# Side-chain substitutions in a nanobody against phosphoribosylanthranilate isomerase

A binder that covers a mixed protein surface must bury nonpolar groups without stranding charges away from water. The site considered here, on N-(5'-phosphoribosyl)anthranilate isomerase from Rhodobacterales, posed this problem: its helices and loops carried acidic, basic and hydrophobic residues side by side.

Target sequence, possibly a single domain: MAVLPPQMTADVWLAQLFGSNEARRGGVVKRKVRDVERLVGRKRFLDELDRLGFQAVENGRHFVVFCNALPITRLR

Starting nanobody (VHH): QLQLVESGGGLVQAGGSMRLSCAASRNIQLFAMGWHRQAPGKQRELVAKIIKVKIDYADSVKGRFTISRDNTKNTVYLQMNSLKVEDTAVYYCAASKLFSSKDYWGQGTQVTVSS

In silico complex, binder last:
């Protein structure tokens, strides 16, 4: 891929993530914190989750995003 | 390019109901979809917006209007109940491509609420 402006790279990455089959089905997607922070930035990623109405958790080196509006209950 | 075509407007008595439809020319899953309206002599205002699972309404229509969409038909709806004369306006369908600055507008459909 030719070099893209940072904003265009983040936009493409977000569109690919939230346009994926799993995300479109209202499923659960997992991404590395490092990749999100490097390619999008944590603030923008969280702002986009708020705009889309999605919830997420951070577990170690990963963000887990729930592409739906179902409640999350911590079982342990 | 995304084209948007509204339908369903017309004349209705106060207290009545009406459903607007907005047909999109292609898949709308990566678009924020919304309805705006412009009454005579007033600025265009947001009525309702739907982005994935998040829905927002203007305070003046909460409890009376419902936005929904059918992704298989690339169509967005606005169900308008308990209509008031002040709801009289041209209603526009709008789409904003997610993660982008591109916006698209329909031609508008007139809704006239008579007392």
């Amino acid at each position: 891929m030719a070099v893209l402006p940072p904003q265009m790279t983040a936009d493409v990455w977000l569109a690919q993530l939230f346009g994926s089959n799993e995300a479109r089905r209202g499923g659960v997607v997992k991404r590395k914190v490092r990749d999100v922070e490097r390619l999008v930035g944590r603030k923008r990623f969280l702002d986009e989750l708020d705009r889309l109405g999605f919830q997420a958790v951070e577990n170690g080196r990963h963000f887990v995003v729930f592409c739906n509006a179902l409640p999350i209950t911590r079982l342990r | 390019q995304l084209q948007l075509v509204e339908s369903g407007g017309g004349l209705v008595q106060a207290g009545g109901s009406m459903r607007l439809s907005c047909a999109a020319s292609r898949n709308i899953q990566l678009f924020a979809m919304g309805w705006h309206r412009q009454a005579p002599g007033k600025q265009r205002e947001l009525v309702a917006k739907i982005i994935k699972v998040k829905i927002d309404y203007a305070d003046s229509v909460k409890g009376r209007f419902t936005i929904s969409r059918d992704n298989t038909k690339n169509t967005v709806y606005l169900q308008m109940n308990s209509l008031k004369v002040e709801d009289t306006a041209v209603y526009y369908c709008a789409a904003s491509k997610l993660f982008s600055s591109k916006d698209y507008w329909g031609q508008g459909t007139q809704v006239t609420v008579s007392s």

Residues are numbered sequentially along each chain rather than by an antibody scheme. Nothing was assayed, and all structures and effects on binding were predicted by a model.

In the starting binder, CDR1 placed Gln29 against target Arg24 and Leu30 against target Gly19. In CDR2, Ile51 touched target Leu52, while Lys52 lay against target Leu52 and Phe54 and hydrogen-bonded to the backbone of target Phe18. Binder Val53 rested on target Gly53, Phe54, Asn68 and Ala69, with binder Lys54 alongside. CDR3 set Phe99 against the target's helices. Each candidate carried one substitution in the working design, meaning the best binder up to that point.

## Lys54→Arg

With Lys54→Arg, the nanobody was predicted to bind about as well as before. Arginine kept the hydrogen bond to the backbone of target Asp50 and leaned on target Arg51 instead of Gly53. The two long, basic side chains appeared interchangeable, and lysine was retained.

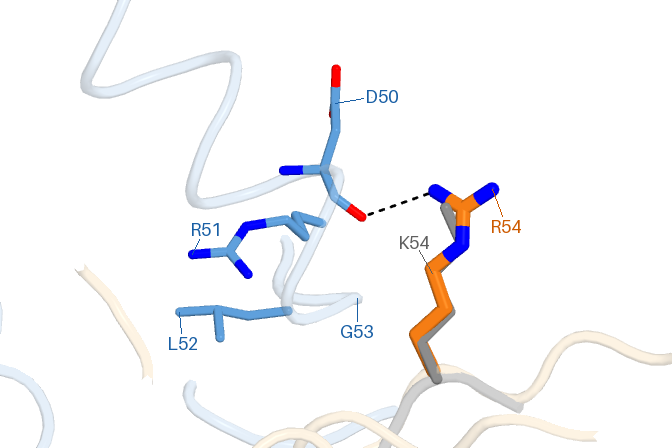
Lys54→Arg near target Asp50, Arg51, Leu52 and Gly53, with the old side chain gray, the new one orange and target residues blue. Throughout, dashed lines are the polar contacts of just the one model drawn; only those that persist from model to model count as bonds in the text.

## Asn27→Asp

Asn27→Asp moved predicted binding upward. Asparagine had no persistent partner, whereas aspartate formed a salt bridge with target Arg24. Since the two are nearly the same shape, the charge probably supplied the gain, outweighing the loss of the hydrogen bond from binder Lys54 to target Asp50. This candidate became the working design.

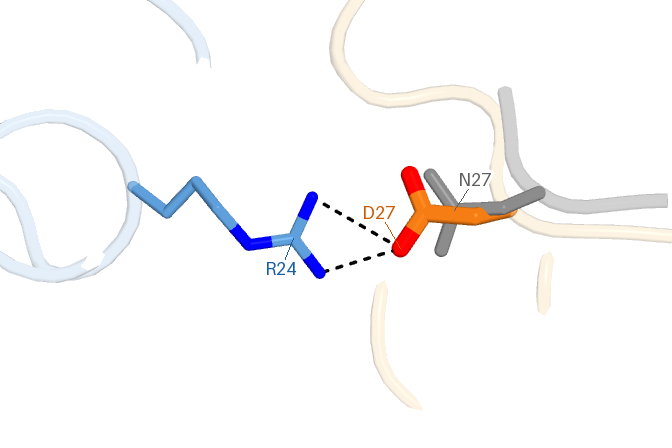
Asn27→Asp beside target Arg24.

## Asp27→Val

Upon Asp27→Val, the complex was predicted to form less readily. Valine could not pair with target Arg24 and found no other lasting contact. Binder Lys54 regained its hydrogen bond to target Asp50, but this apparently did not compensate for the salt bridge. Asp27 stayed.

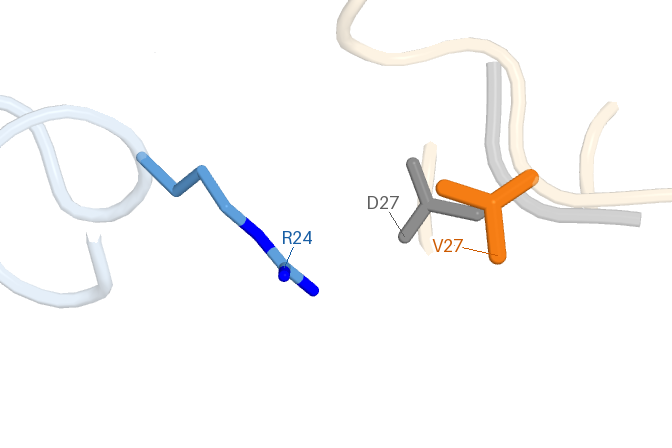
Asp27→Val beside target Arg24.

## Phe99→Tyr

As for Phe99→Tyr, the nanobody ended up binding better in the model. The ring still lay against target Asp11, Leu14, Ala15 and Glu48, though no longer Phe18, and the residue gained a hydrogen bond to Glu48. Tyrosine plausibly suited this patch by offering a ring to its nonpolar part and a hydroxyl to its carboxylate.

CDR2 also adjusted, which may have contributed: binder Ile51 eased off target Leu52, while binder Lys54 settled against that residue and formed a backbone-to-backbone hydrogen bond with it. Tyr99 was carried forward.

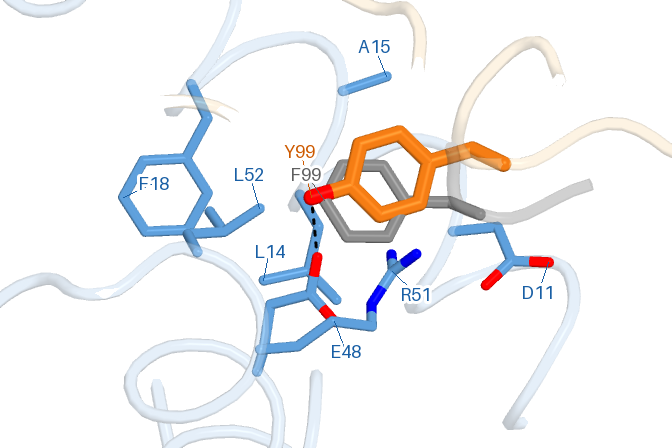
Phe99→Tyr among target Asp11, Leu14, Ala15, Phe18 and Glu48.

## Tyr99→Glu

For Tyr99→Glu, the direction of predicted binding was steeply downward. The nanobody could no longer be placed reliably on the target. Glutamate removed the ring that had covered target Leu14 and Ala15, and would presumably be repelled by target Asp11 and Glu48. The candidate was set aside.

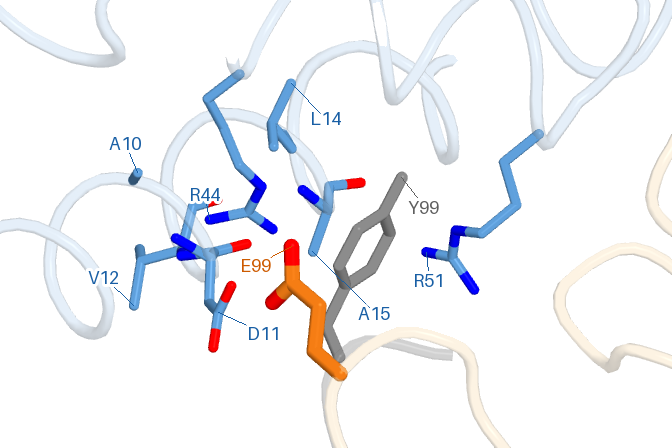
Tyr99→Glu laid onto the earlier design's pose, near target Asp11, Leu14, Ala15, Arg44 and Arg51.

## Tyr99→Asp

Upon Tyr99→Asp, the modelled complex formed far less readily, and no dependable arrangement emerged. Aspartate shares glutamate's charge and is shorter still, so it probably could replace neither tyrosine's packing nor its hydrogen bond to target Glu48. Tyrosine was kept.

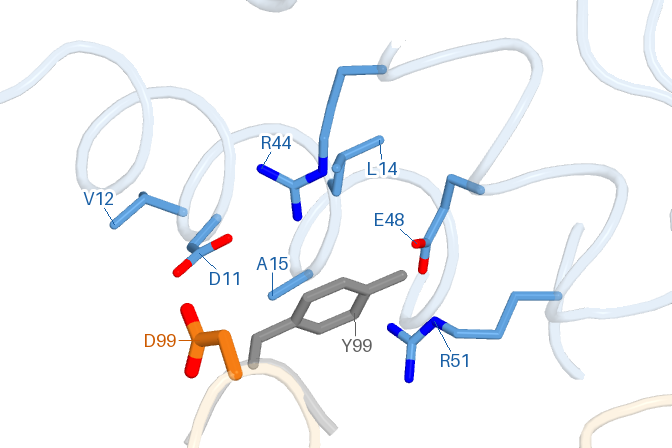
Tyr99→Asp laid onto the earlier design's pose, near target Asp11, Leu14, Ala15 and Glu48.

## Gln29→Asp

With Gln29→Asp, the nanobody was predicted to bind better. Glutamine had simply rested against target Arg24; aspartate preserved that contact and added a salt bridge. Arginine's guanidinium group can engage more than one carboxylate, which likely let binder Asp27 and Asp29 share it. Asp29 joined the working design.

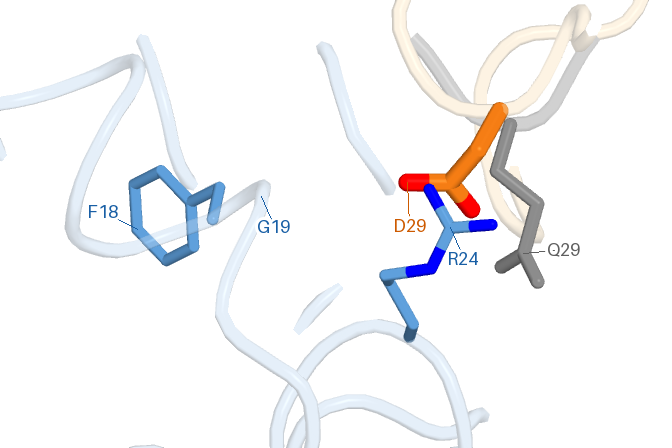
Gln29→Asp with target Phe18, Gly19 and Arg24.

## Tyr99→Gly

Tyr99→Gly sent computed binding sharply downward, leaving no well-defined complex. Glycine removed the side chain that had met target Asp11, Leu14, Ala15 and Glu48 without introducing a charge. Losing tyrosine's contacts, perhaps together with added loop flexibility, therefore seemed sufficient to disrupt the interface. The substitution was not kept.

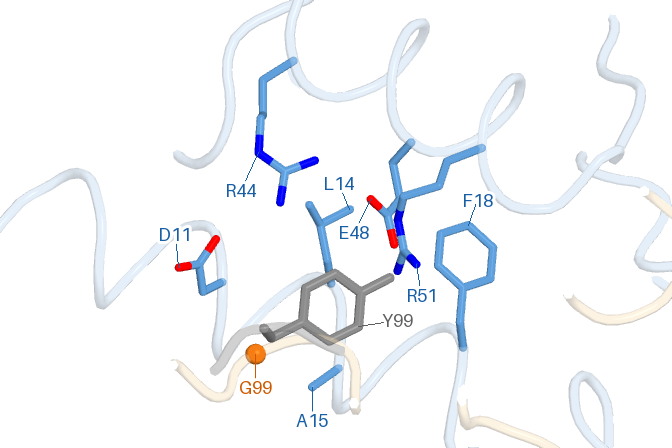
Tyr99→Gly among target Asp11, Leu14, Ala15, Phe18 and Glu48.

## Val53→Pro

After Val53→Pro, the complex was expected to form far less readily, and its geometry became uncertain. In the working design, valine fitted against target Gly53, Phe54, Asn68 and Ala69 and shared a main-chain hydrogen bond with target Leu52. Proline lacks an amide hydrogen and restricts backbone angles, either of which could have spoiled this close pairing. Valine remained.

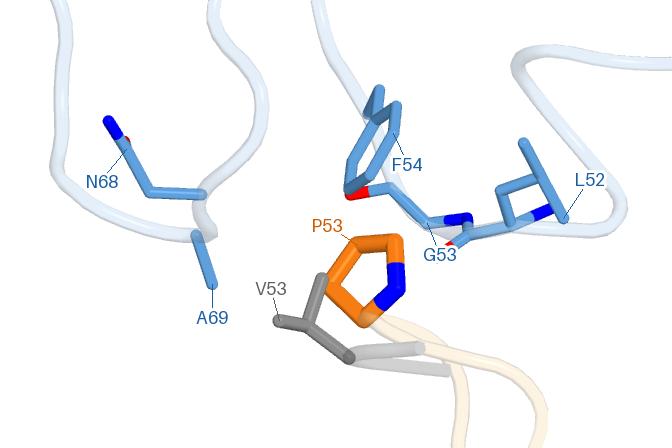
Val53→Pro laid onto the earlier design's pose, with target Leu52, Gly53, Phe54, Asn68 and Ala69.

## Leu98→Tyr

As for Leu98→Tyr, predicted binding ended up far worse, with no trustworthy placement of the nanobody. Leucine had only grazed target Arg51 and Leu52, so its contacts did not explain so large a loss. The bigger ring may have crowded the interface or reshaped CDR3 next to binder Tyr99. Leucine was retained.

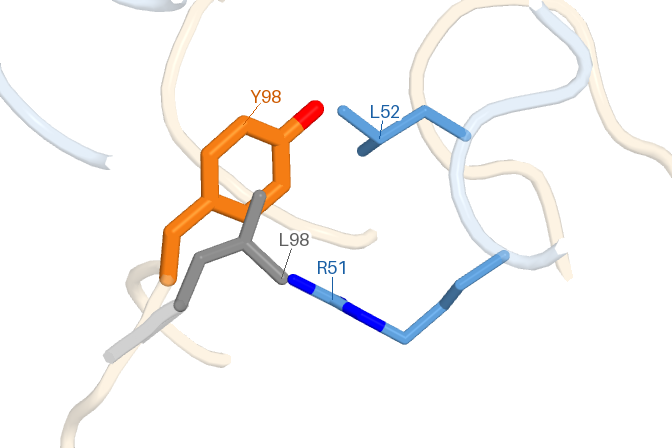
Leu98→Tyr beside target Arg51 and Leu52.

## Lys54→Ile

Lys54→Ile shifted modelled binding strongly downward, and no convincing bound structure was obtained. Lysine had lain along target Arg51, Leu52 and Gly53, its backbone hydrogen-bonded to that of Leu52. Given the earlier tolerance of arginine, the position appeared to favor a long, flexible, basic side chain over a β-branched hydrophobic one, although shape and charge were not separated. Lysine stayed.

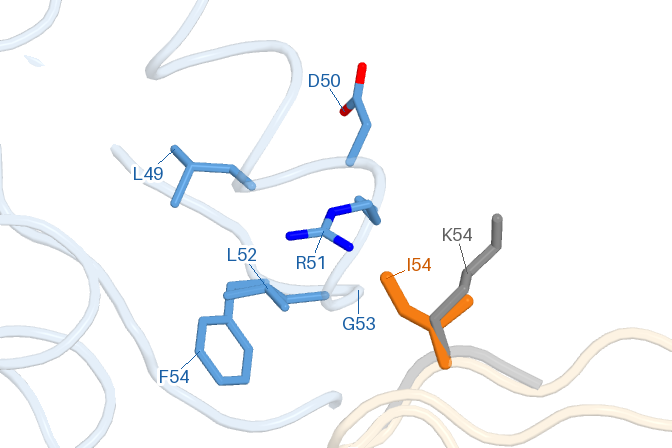
Lys54→Ile laid onto the earlier design's pose, along target Leu49 to Phe54.

## Tyr99→Lys

Upon Tyr99→Lys, the complex was predicted to form much less readily, with no reliable binding mode. A positive charge might have complemented target Asp11 and Glu48, yet lysine fared poorly, as had the acids and glycine. The missing aromatic ring was the simplest common explanation. The working design was unchanged.

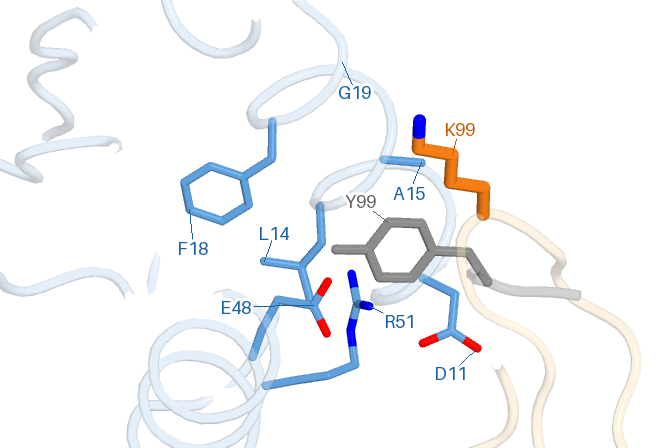
Tyr99→Lys among target Asp11, Leu14, Ala15, Phe18 and Glu48.

## Lys52→Met

With Lys52→Met, the nanobody ended up binding worse in the model. Methionine maintained the packing against target Leu52 and Phe54, but lost both the contact with target Phe18 and the hydrogen bond to its backbone. Lysine seemed to use its hydrocarbon stem and its amine together, and methionine could mimic only the stem. Lysine was kept.

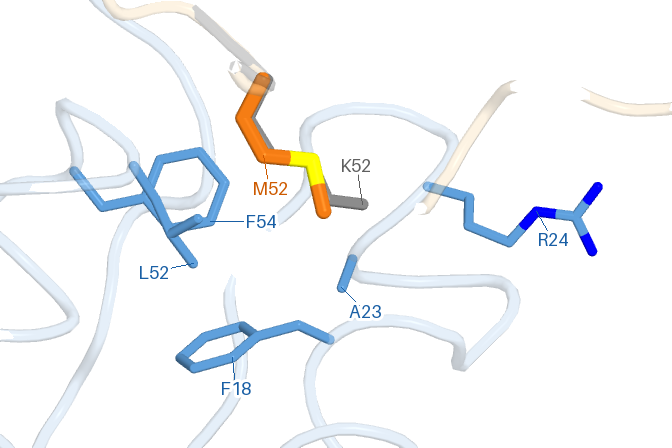
Lys52→Met with target Phe18, Ala23, Arg24, Leu52 and Phe54.

## Asp27→Gln

For Asp27→Gln, predicted binding moved downward. A hydrogen bond to target Arg24 replaced the salt bridge. Binder Leu30 came to rest on that arginine while binder Asp29 ceased to, and binder Lys52 lost its packing and hydrogen bond with target Phe18. Together with asparagine and valine, this result suggested that a neutral residue could not match the carboxylate. Asp27 remained.

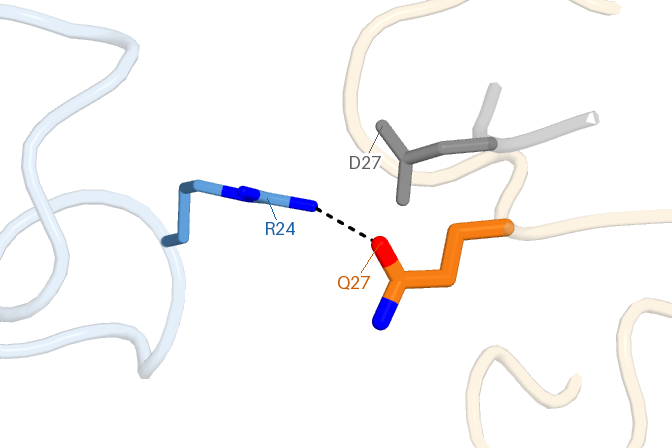
Asp27→Gln beside target Arg24.

## Ile51→Asp

Upon Ile51→Asp, the computed complex formed far less readily and had no settled geometry. Isoleucine had only brushed target Arg51 and Leu52, too little to account for the outcome. A carboxylate may have been costly to shield from water here, or may have disturbed CDR2 itself. The candidate was discarded.

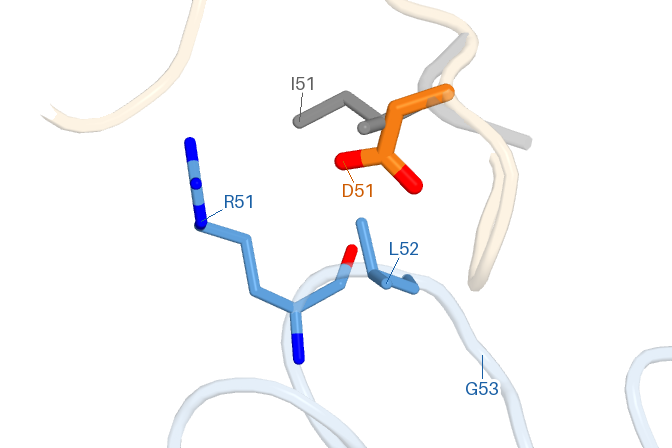
Ile51→Asp laid onto the earlier design's pose, near target Arg51, Leu52 and Gly53.

## Ile51→Val

As for Ile51→Val, the nanobody was predicted to bind about as well as before. Valine made the same marginal contact with target Arg51 and Leu52. The contrast with aspartate suggested that nonpolar character mattered more than exact size. Isoleucine was retained.

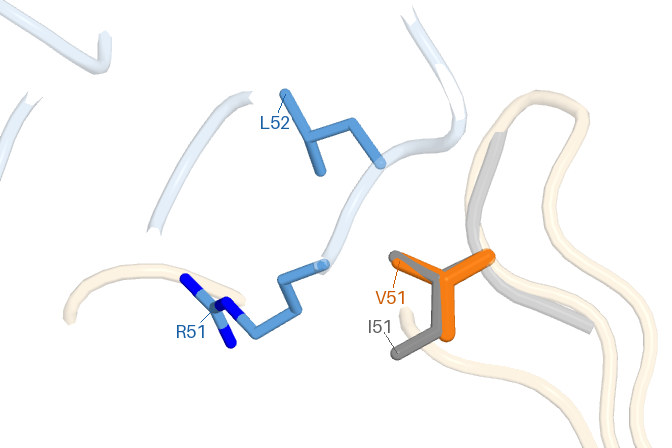
Ile51→Val beside target Arg51 and Leu52.

## Asn27→Asp + Gln29→Asp + Phe99→Tyr

The best design overall combined these three substitutions. It was predicted to bind far better than the starting nanobody, and its interface was modelled with confidence.

Its sequence was: QLQLVESGGGLVQAGGSMRLSCAASRDIDLFAMGWHRQAPGKQRELVAKIIKVKIDYADSVKGRFTISRDNTKNTVYLQMNSLKVEDTAVYYCAASKLYSSKDYWGQGTQVTVSS

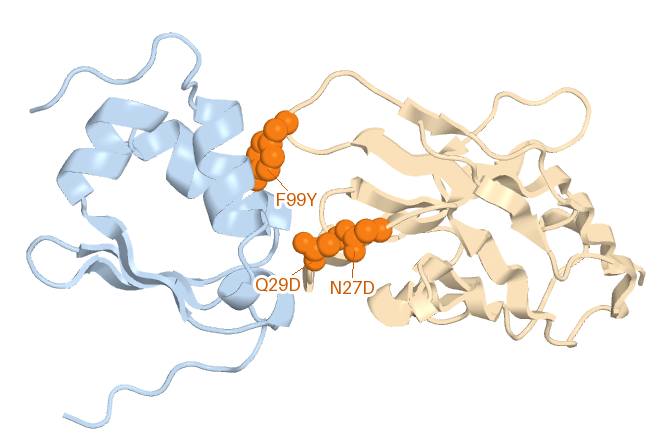
The whole final complex, with the target pale blue, the binder pale orange and the side chains that differ from the start as orange spheres.

The predictions favored a binder that engaged this target with all three loops. In CDR1, they favored aspartates at positions 27 and 29, both paired with target Arg24. In CDR3, they favored an aromatic ring at 99 over target Leu14 and Ala15, preferably tyrosine, which could also hydrogen-bond to target Glu48. In CDR2, they favored lysine at 52 to reach the backbone of target Phe18, followed by valine at 53 and a long basic residue at 54; in the best design, the main chain of these last two paired with target Leu52.

Predicted binding was weaker with a neutral residue at binder position 27 or methionine at 52. The changes most to be avoided, according to the model, were a charged residue or glycine at 99, proline at 53, isoleucine at 54, aspartate at 51 and tyrosine at 98. Positions 51 and 98 fared best as aliphatic residues, even though they scarcely met the target.